Changing a minibinder against a Leptospiraceae PIN domain-containing protein

Target sequence: MIYYIETSIILSIILGDHFNDKAVKIWNAPSEKVSSILTLIEATIVLRRFFKNNKKNLPTQWLSKHEKLLKELLSECSLMKIDESIQSIIELKKDIADCRSLDGIHIATAIFLKDVMHSSNFAFHSFDTRVNEVAAKFGLRPNIA

Starting binder: SRERQRRAQEMAAQVAGIYLRQIARQGDKFSPEEIADMYLNMAEIYLKAGDPEAALEYLAQIQ

The two are predicted to dock like this:
Amino acid sequence: MIYYIETSIILSIILGDHFNDKAVKIWNAPSEKVSSILTLIEATIVLRRFFKNNKKNLPTQWLSKHEKLLKELLSECSLMKIDESIQSIIELKKDIADCRSLDGIHIATAIFLKDVMHSSNFAFHSFDTRVNEVAAKFGLRPNIA
Amino acid sequence: SRERQRRAQEMAAQVAGIYLRQIARQGDKFSPEEIADMYLNMAEIYLKAGDPEAALEYLAQIQ
């Protein structure tokens, strides 16, 4: 089973939002986890912004601890580079424009991997409603077994 | 071009790496036919990337 892990899943695990129990269940399910280098970029920026905006109420080591956890989680994933293959998919699949540019990169990366691997056991996991609505147009759905 | 071919082979290696991690971590959950299909898919990816020798190496893994 291949799980494409969109950034919101990782952030839910690390920051412990109201999706946390679901994120942990998705993460612990037997799967080969894949994502994009974009996931590392997005999560790093979010953690640094969160620390900057809440520094007064957070321990001094909060950021280094959470960035270490981020790297540990993503070491379990294959992170795809963003190249011309991703751009070509975006050009061909016009409905990707129904979400934000960064979300479109996640969806295009998942489409690429599903296509080249011919995988019938491919799940796309995100907590973003708009991302999931657009992804579903390409047969990309969560699998919570 | 050599640069485009090099990038295609790098992408092929990334995808093959996913298959190899699946086999290494969860190989006992797959039938011999499913594992053979993974090797066939890896060979196809390398062939499309212009590396027929790597493709043959993956085909040789099929039992």

All structures and binding outcomes here are computed predictions, not measurements.

In the binder's first helix, Arg21 and Arg25 form salt bridges with target Glu32 and hydrogen bonds around target Glu76. True or false: R21K/R25Y is predicted to favor binding. False; it is about unaffected, and the starting design remains the baseline. Lys21 rests against target Glu32 and bonds to Ser78, while Tyr25 only grazes Glu32. The salt bridges seem dispensable here.

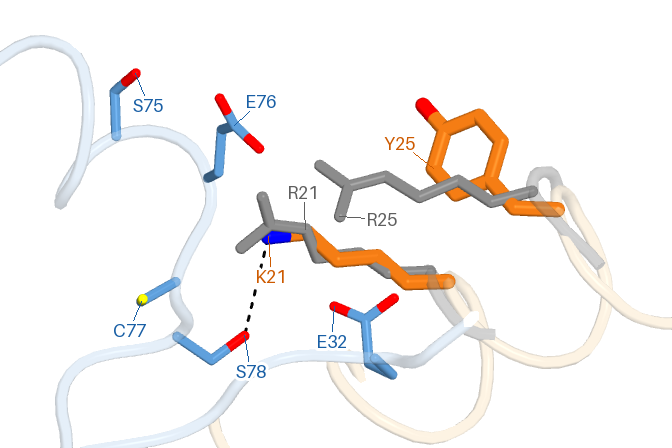
R21K/R25Y near target Glu32 and Ser78, with old side chains gray, new ones orange and target residues blue. Throughout, dashed lines are the polar contacts of just the one model drawn; the text goes by what most predictions agree on, which may be fewer bonds.

Binder Val15 packs against target Phe112, Val116 and Met117. Does V15L strengthen predicted binding? No, it weakens it. Leucine loses target Phe112, and binder Ile18 loses target Leu113, suggesting that the extra bulk shifts the fit in this baseline.

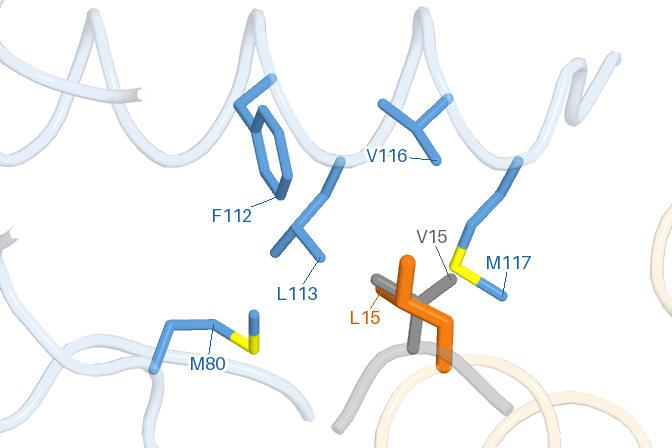
V15L near target Phe112, Val116 and Met117.

Binder Met11 lies against target Met80 and Phe112, while Ile45, in the second helix, brushes target Val116. Is M11R/I45L a stronger predicted binder than the baseline? No, about equivalent. Arg11 keeps the packing and adds polar contacts, including a salt bridge to target Asp83, while Leu45 stays marginal. The cost of taking arginine out of water may offset its new bonds.

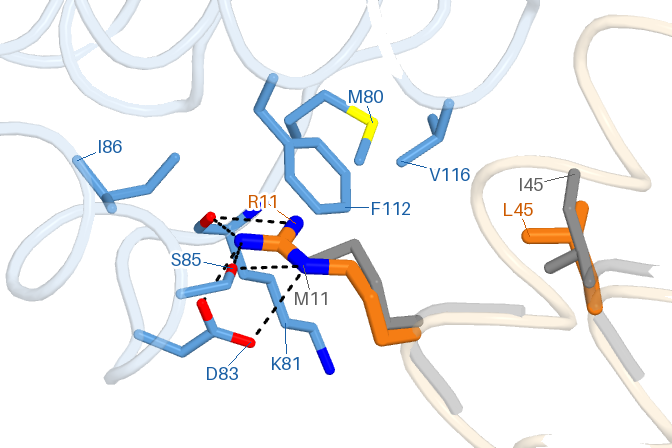
M11R/I45L near target Met80, Asp83, Phe112 and Val116.

Binder Ile18 nestles among target Val34, Ser78, Leu113 and Met117, and binder Asn41 bonds to the Met117 backbone. True or false: I18H/N41D should favor binding. False; predicted binding is far weaker, with no reliable placement of the binder. Histidine brings polarity to a greasy patch, and aspartate lacks asparagine's hydrogen-bond donor, so either could be responsible.

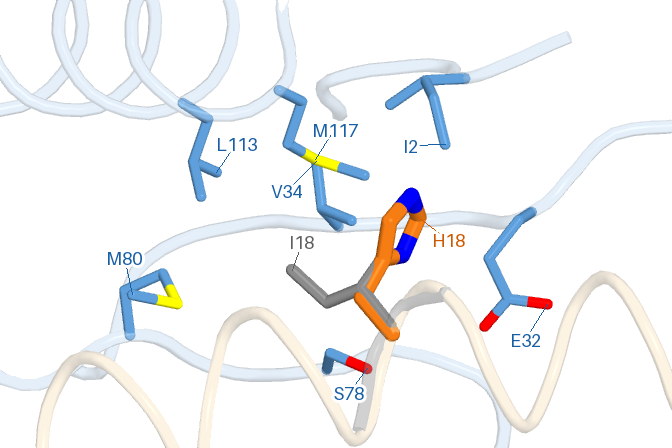
I18H laid onto the baseline's pose, near target Val34, Leu113 and Met117.

Does I18V/R21H/I45M, which alters the binder's contacts with target Val34, Glu32 and Val116 respectively, strengthen modelled binding? No, it weakens it, and the docking is uncertain. Valine may underfill isoleucine's space, but the changes cannot be separated.

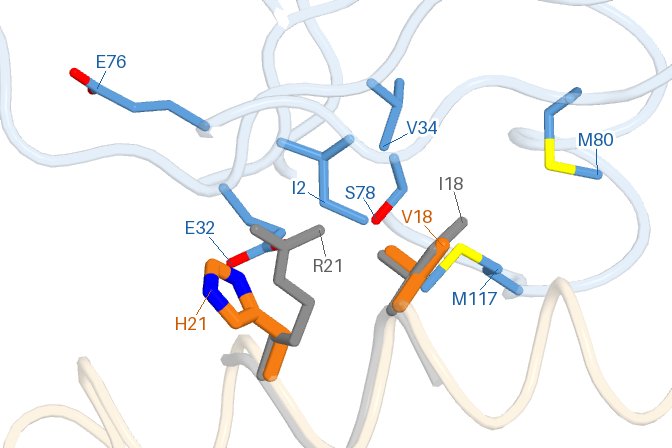
I18V/R21H near target Glu32, Val34 and Ser78.

Is N41L, replacing the binder amide that bonds to target Met117's backbone, a stronger predicted binder? No, far weaker, with no dependable binding arrangement. Leucine is similar in size but its side chain cannot hydrogen-bond, so this loop probably needs a polar partner.

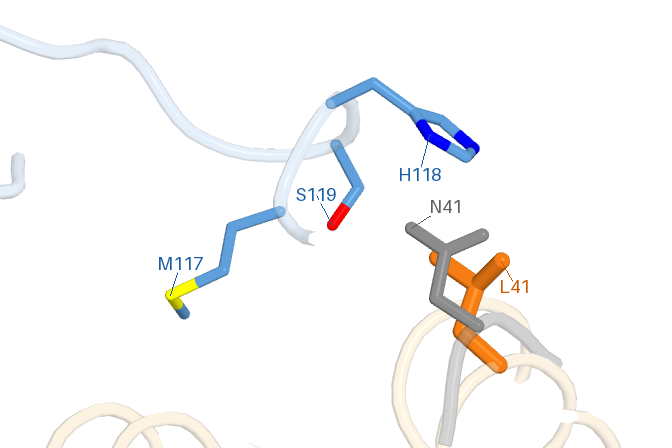
N41L near target Met117, His118 and Ser119.

Binder Arg7 pairs with target Glu84, and binder Ile45 skims target Val116. True or false: R7F/I45K is expected to favor binding. False; predicted binding weakens and the pose becomes unclear. Losing a salt bridge or putting charge beside valine could explain it.

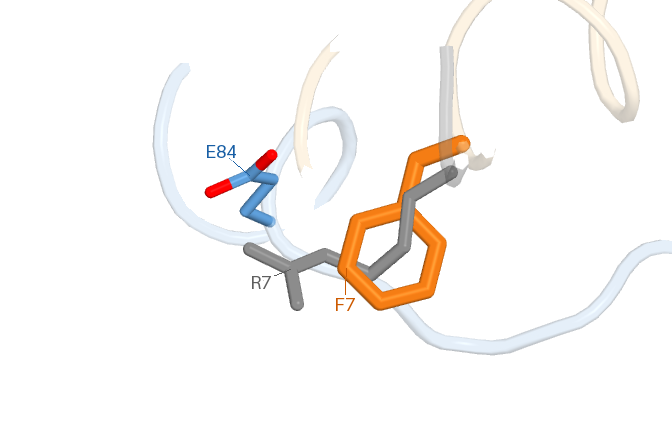
R7F near target Glu84.

Binder Gln26 touches target Ser31 and bonds to its backbone, while binder Met11 covers target Met80 and Phe112. Does M11R/Q26Y strengthen predicted binding? No, it weakens it. Arg11 again reaches target Asp83, and Tyr26 keeps the Ser31 bond while adding Pro30. The contacts do not explain the decline.

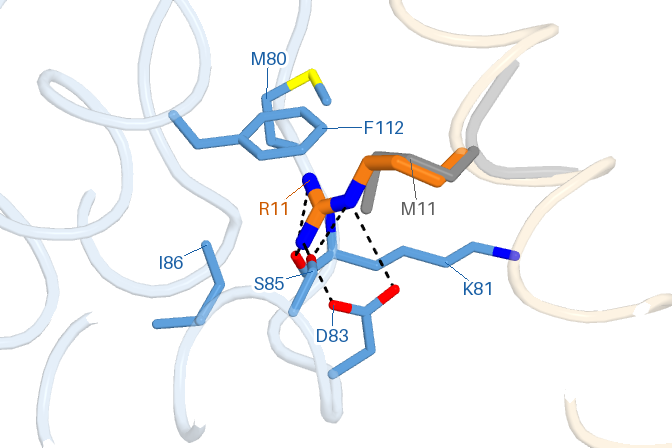
M11R near target Met80, Asp83 and Phe112.

Binder Gln14 bonds to target Leu79's backbone, Arg21 pairs with target Glu32, and Gln22 touches target Ile2 and Glu32. Is Q14F/R21K/Q22L a stronger predicted binder? Yes, and it becomes the baseline. Phe14 spreads over target Ser78, Leu79, Met80 and Leu113, Lys21 leans on Glu32, and Leu22 keeps glutamine's partners. Burying more nonpolar surface plausibly outweighs the lost polar bonds, though no single change can be credited.

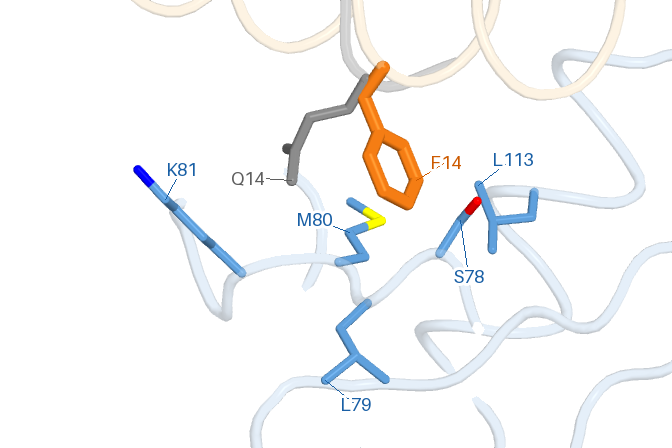
Q14F near target Ser78, Leu79, Met80 and Leu113.

Binder Glu10 grazes target Lys81, and Ile18 now sits on target Val34, Ser78 and Met117. True or false: E10Q/I18M should favor binding. False; predicted binding falls. Gln10 has no lasting contact, while Met18 extends to target Glu32. Flexible methionine may fit less snugly, or the lost charge may matter.

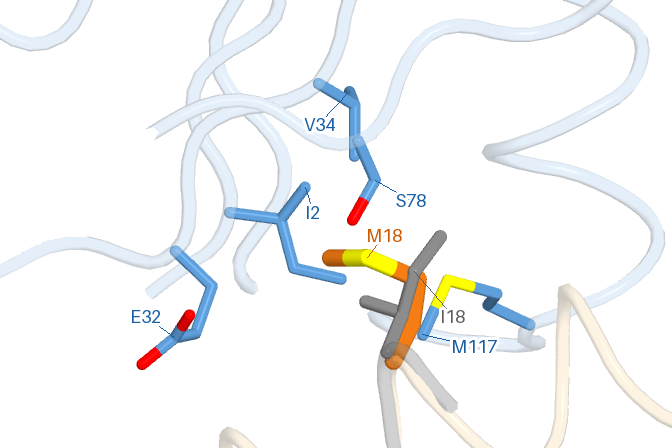
I18M near target Glu32, Val34 and Met117.

Binder Phe14 covers target Ser78 through Met80 and Leu113, while Lys21 touches target Glu32. Does F14V/K21R strengthen computed binding? No, it weakens it. Arg21 regains its salt bridge, but Val14 reaches only target Met80, probably leaving the strand poorly covered.

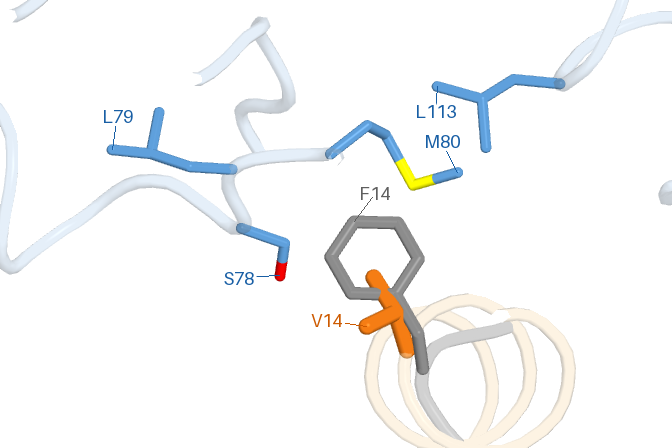
F14V near target Ser78, Leu79 and Met80.

Binder Lys29 and the loop residue Phe30 lightly touch target Pro30 and Met1, respectively, while Ile18 packs around target Val34. Is I18M/K29I/F30V a stronger predicted binder? No, far weaker. Met18 trades target Ser78 for Ile2 and Glu32, and the other two lose touch. Methionine is again suspect, though disturbing the binder's loop could contribute.

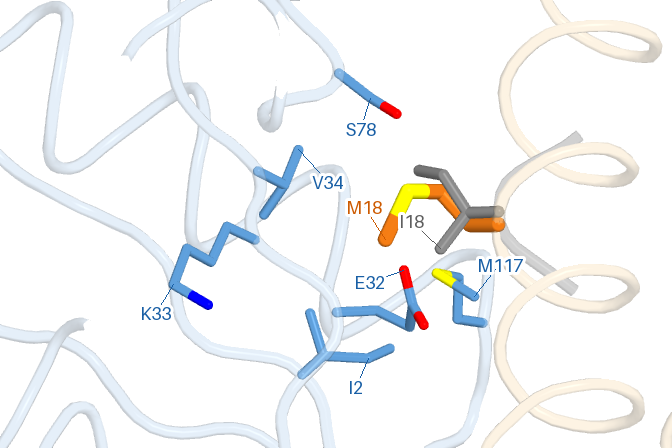
I18M near target Ile2, Glu32, Val34 and Met117.

Binder Val15 now packs against target Val116 and Met117, with Ile45 at Val116's edge. True or false: V15L/I45L is predicted to favor binding. True, and both changes carry forward. Leu15 keeps those partners, and Leu45 has no stable target contact. V15L alone hurt earlier, so its effect probably depends on Leu45 or the remodelled first helix.

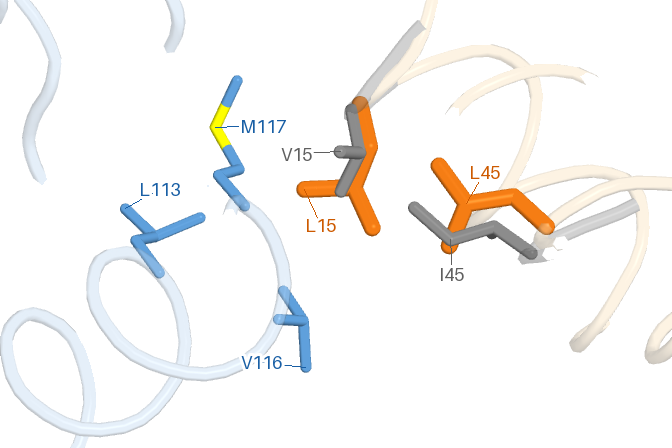
V15L/I45L near target Leu113, Val116 and Met117.

Binder Lys29 makes only glancing contact with target Pro30. Does K29D strengthen predicted binding? Yes, giving a new baseline. Asp29 has no persistent target contact, but binder Asn41 now bonds to target His118 and Ser119, and binder Tyr19 gains packing on Ser119 while losing its Met117 bond. The benefit seems indirect, perhaps through charge or a small shift in pose.

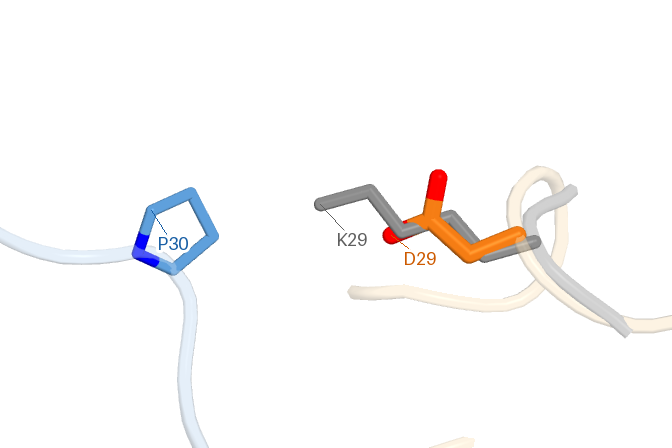
K29D near target Pro30.

Binder Arg25 pairs with target Glu32, while Gln26 touches target Ser31 and bonds to Met1's backbone. Is R25T/Q26T a stronger predicted binder? No, far weaker. Neither threonine holds onto the target, and binder Asn41 loses its loop bonds. Since losing Arg25's salt bridge was tolerated earlier, shortening both side chains may be the problem.

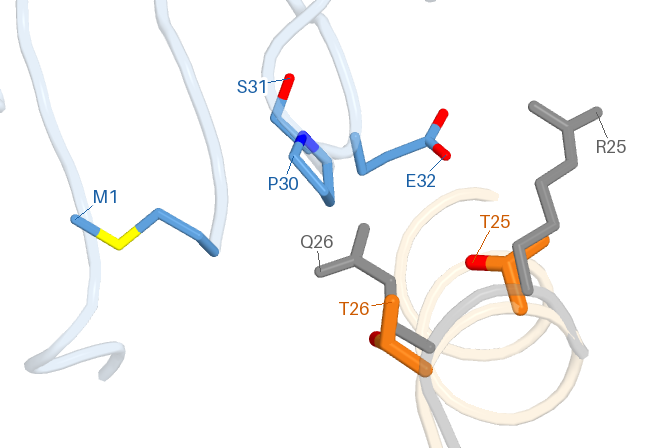
R25T/Q26T near target Met1, Ser31 and Glu32.

Binder Phe14 covers target Ser78 through Met80, and Asn41 bonds to target His118 and Ser119. True or false: F14H/N41S should favor binding. False; predicted binding drops sharply. His14 retains only target Ser78, and Ser41 only Ser119. New loop bonds from binder Tyr19 and Asp37 apparently cannot compensate for the smaller side chains.

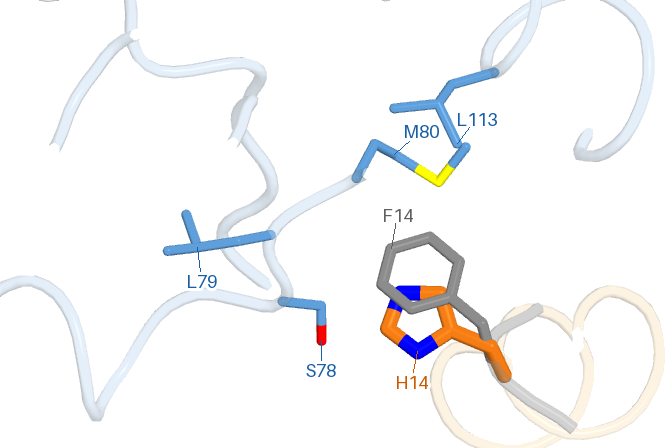
F14H near target Ser78, Leu79 and Met80.

Binder Glu34 and Tyr58, in the second and third helices, have no regular contact with the target. Does E34Q/Y58K strengthen modelled binding? Yes, and this becomes the baseline. Neither replacement engages the target, although binder Ile18 gains target Ile2 and binder Tyr19 bonds to the Met117 and His118 backbone, as some other bonds lapse. The contacts leave the cause unclear.

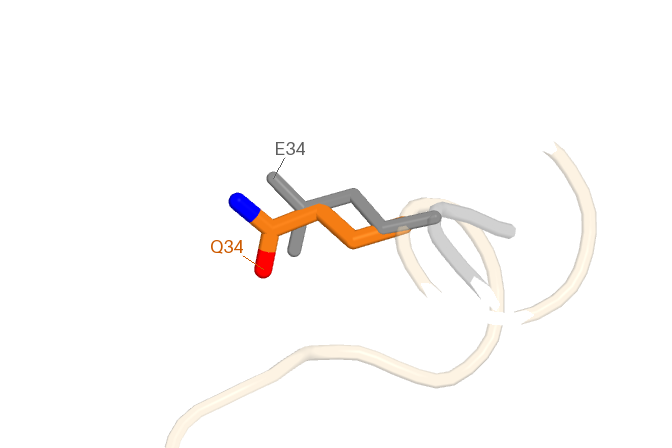
E34Q, with no target residue close enough to draw.

Binder Phe14 covers the target's Met80 strand, Leu15 meets target Val116 and Met117, and Asp29 lies clear of the interface. Is F14E/L15V/D29S a stronger predicted binder? No, far weaker. Glu14 reaches only target Met80, Val15 keeps its partners, and Ser29 stays clear. Charge on a nonpolar patch is a plausible cause, though the other changes also undo parts of earlier gains.

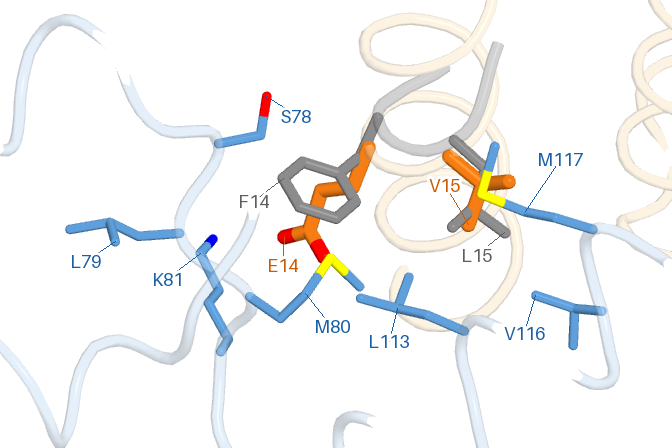
F14E/L15V near target Met80, Val116 and Met117.

Binder Tyr19 bonds to the target backbone from Met117 to Ser119, while Glu44, in the second helix, brushes target His118. True or false: Y19W/E44P is expected to favor binding. False; predicted binding is about unchanged, so the baseline stays. Trp19 loses those bonds but packs on target Val116 and Met117, perhaps an even trade, and Pro44 loses touch.

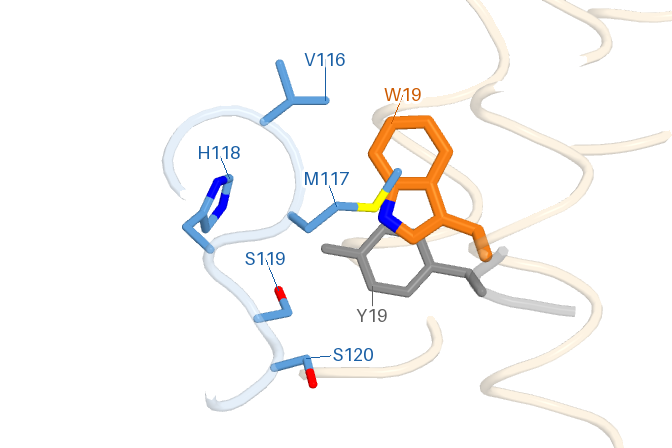
Y19W near target Val116, Met117 and Ser119.

The best design carries Q14F/V15L/R21K/Q22L/K29D/E34Q/I45L/Y58K and is predicted to bind far more strongly than the start, with a confidently modelled interface.

Its sequence: SRERQRRAQEMAAFLAGIYLKLIARQGDDFSPEQIADMYLNMAELYLKAGDPEAALEKLAQIQ

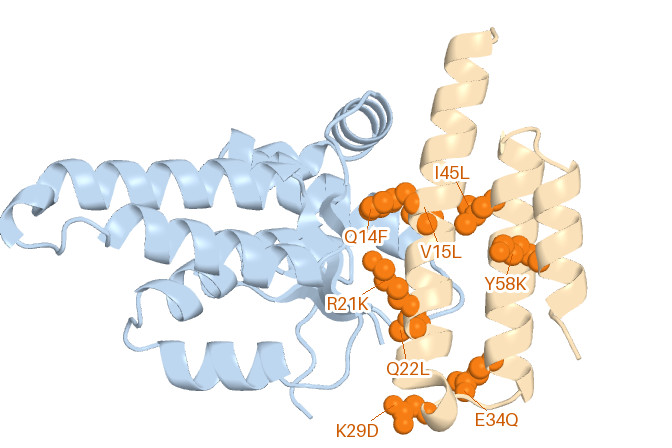
The final complex, with the target pale blue, the binder pale orange and changed side chains as orange spheres.

The predictions favor a nonpolar face on the binder's first helix: Met11 against target Met80 and Phe112, a large hydrophobic ring at 14 over target Ser78 through Met80, and Ile18 among target Ile2, Val34 and Met117. Leu15 suits target Val116 and Met117 in the later designs, and Leu22 lies by target Met1 and Glu32. Around that core, the predictions favor an aromatic residue at 19 and asparagine at 41 against the target's Met117 loop, with long side chains at 21, 25 and 26 near target Ser31 and Glu32. Off the interface, they prefer Asp29 to lysine, and the Gln34/Lys58 pair.

They disfavor leucine at 41 and, on evidence from combined changes, small or polar residues at 14, replacing Ile18, and shortening both 25 and 26. Extra salt bridges alone are no promise of stronger predicted binding.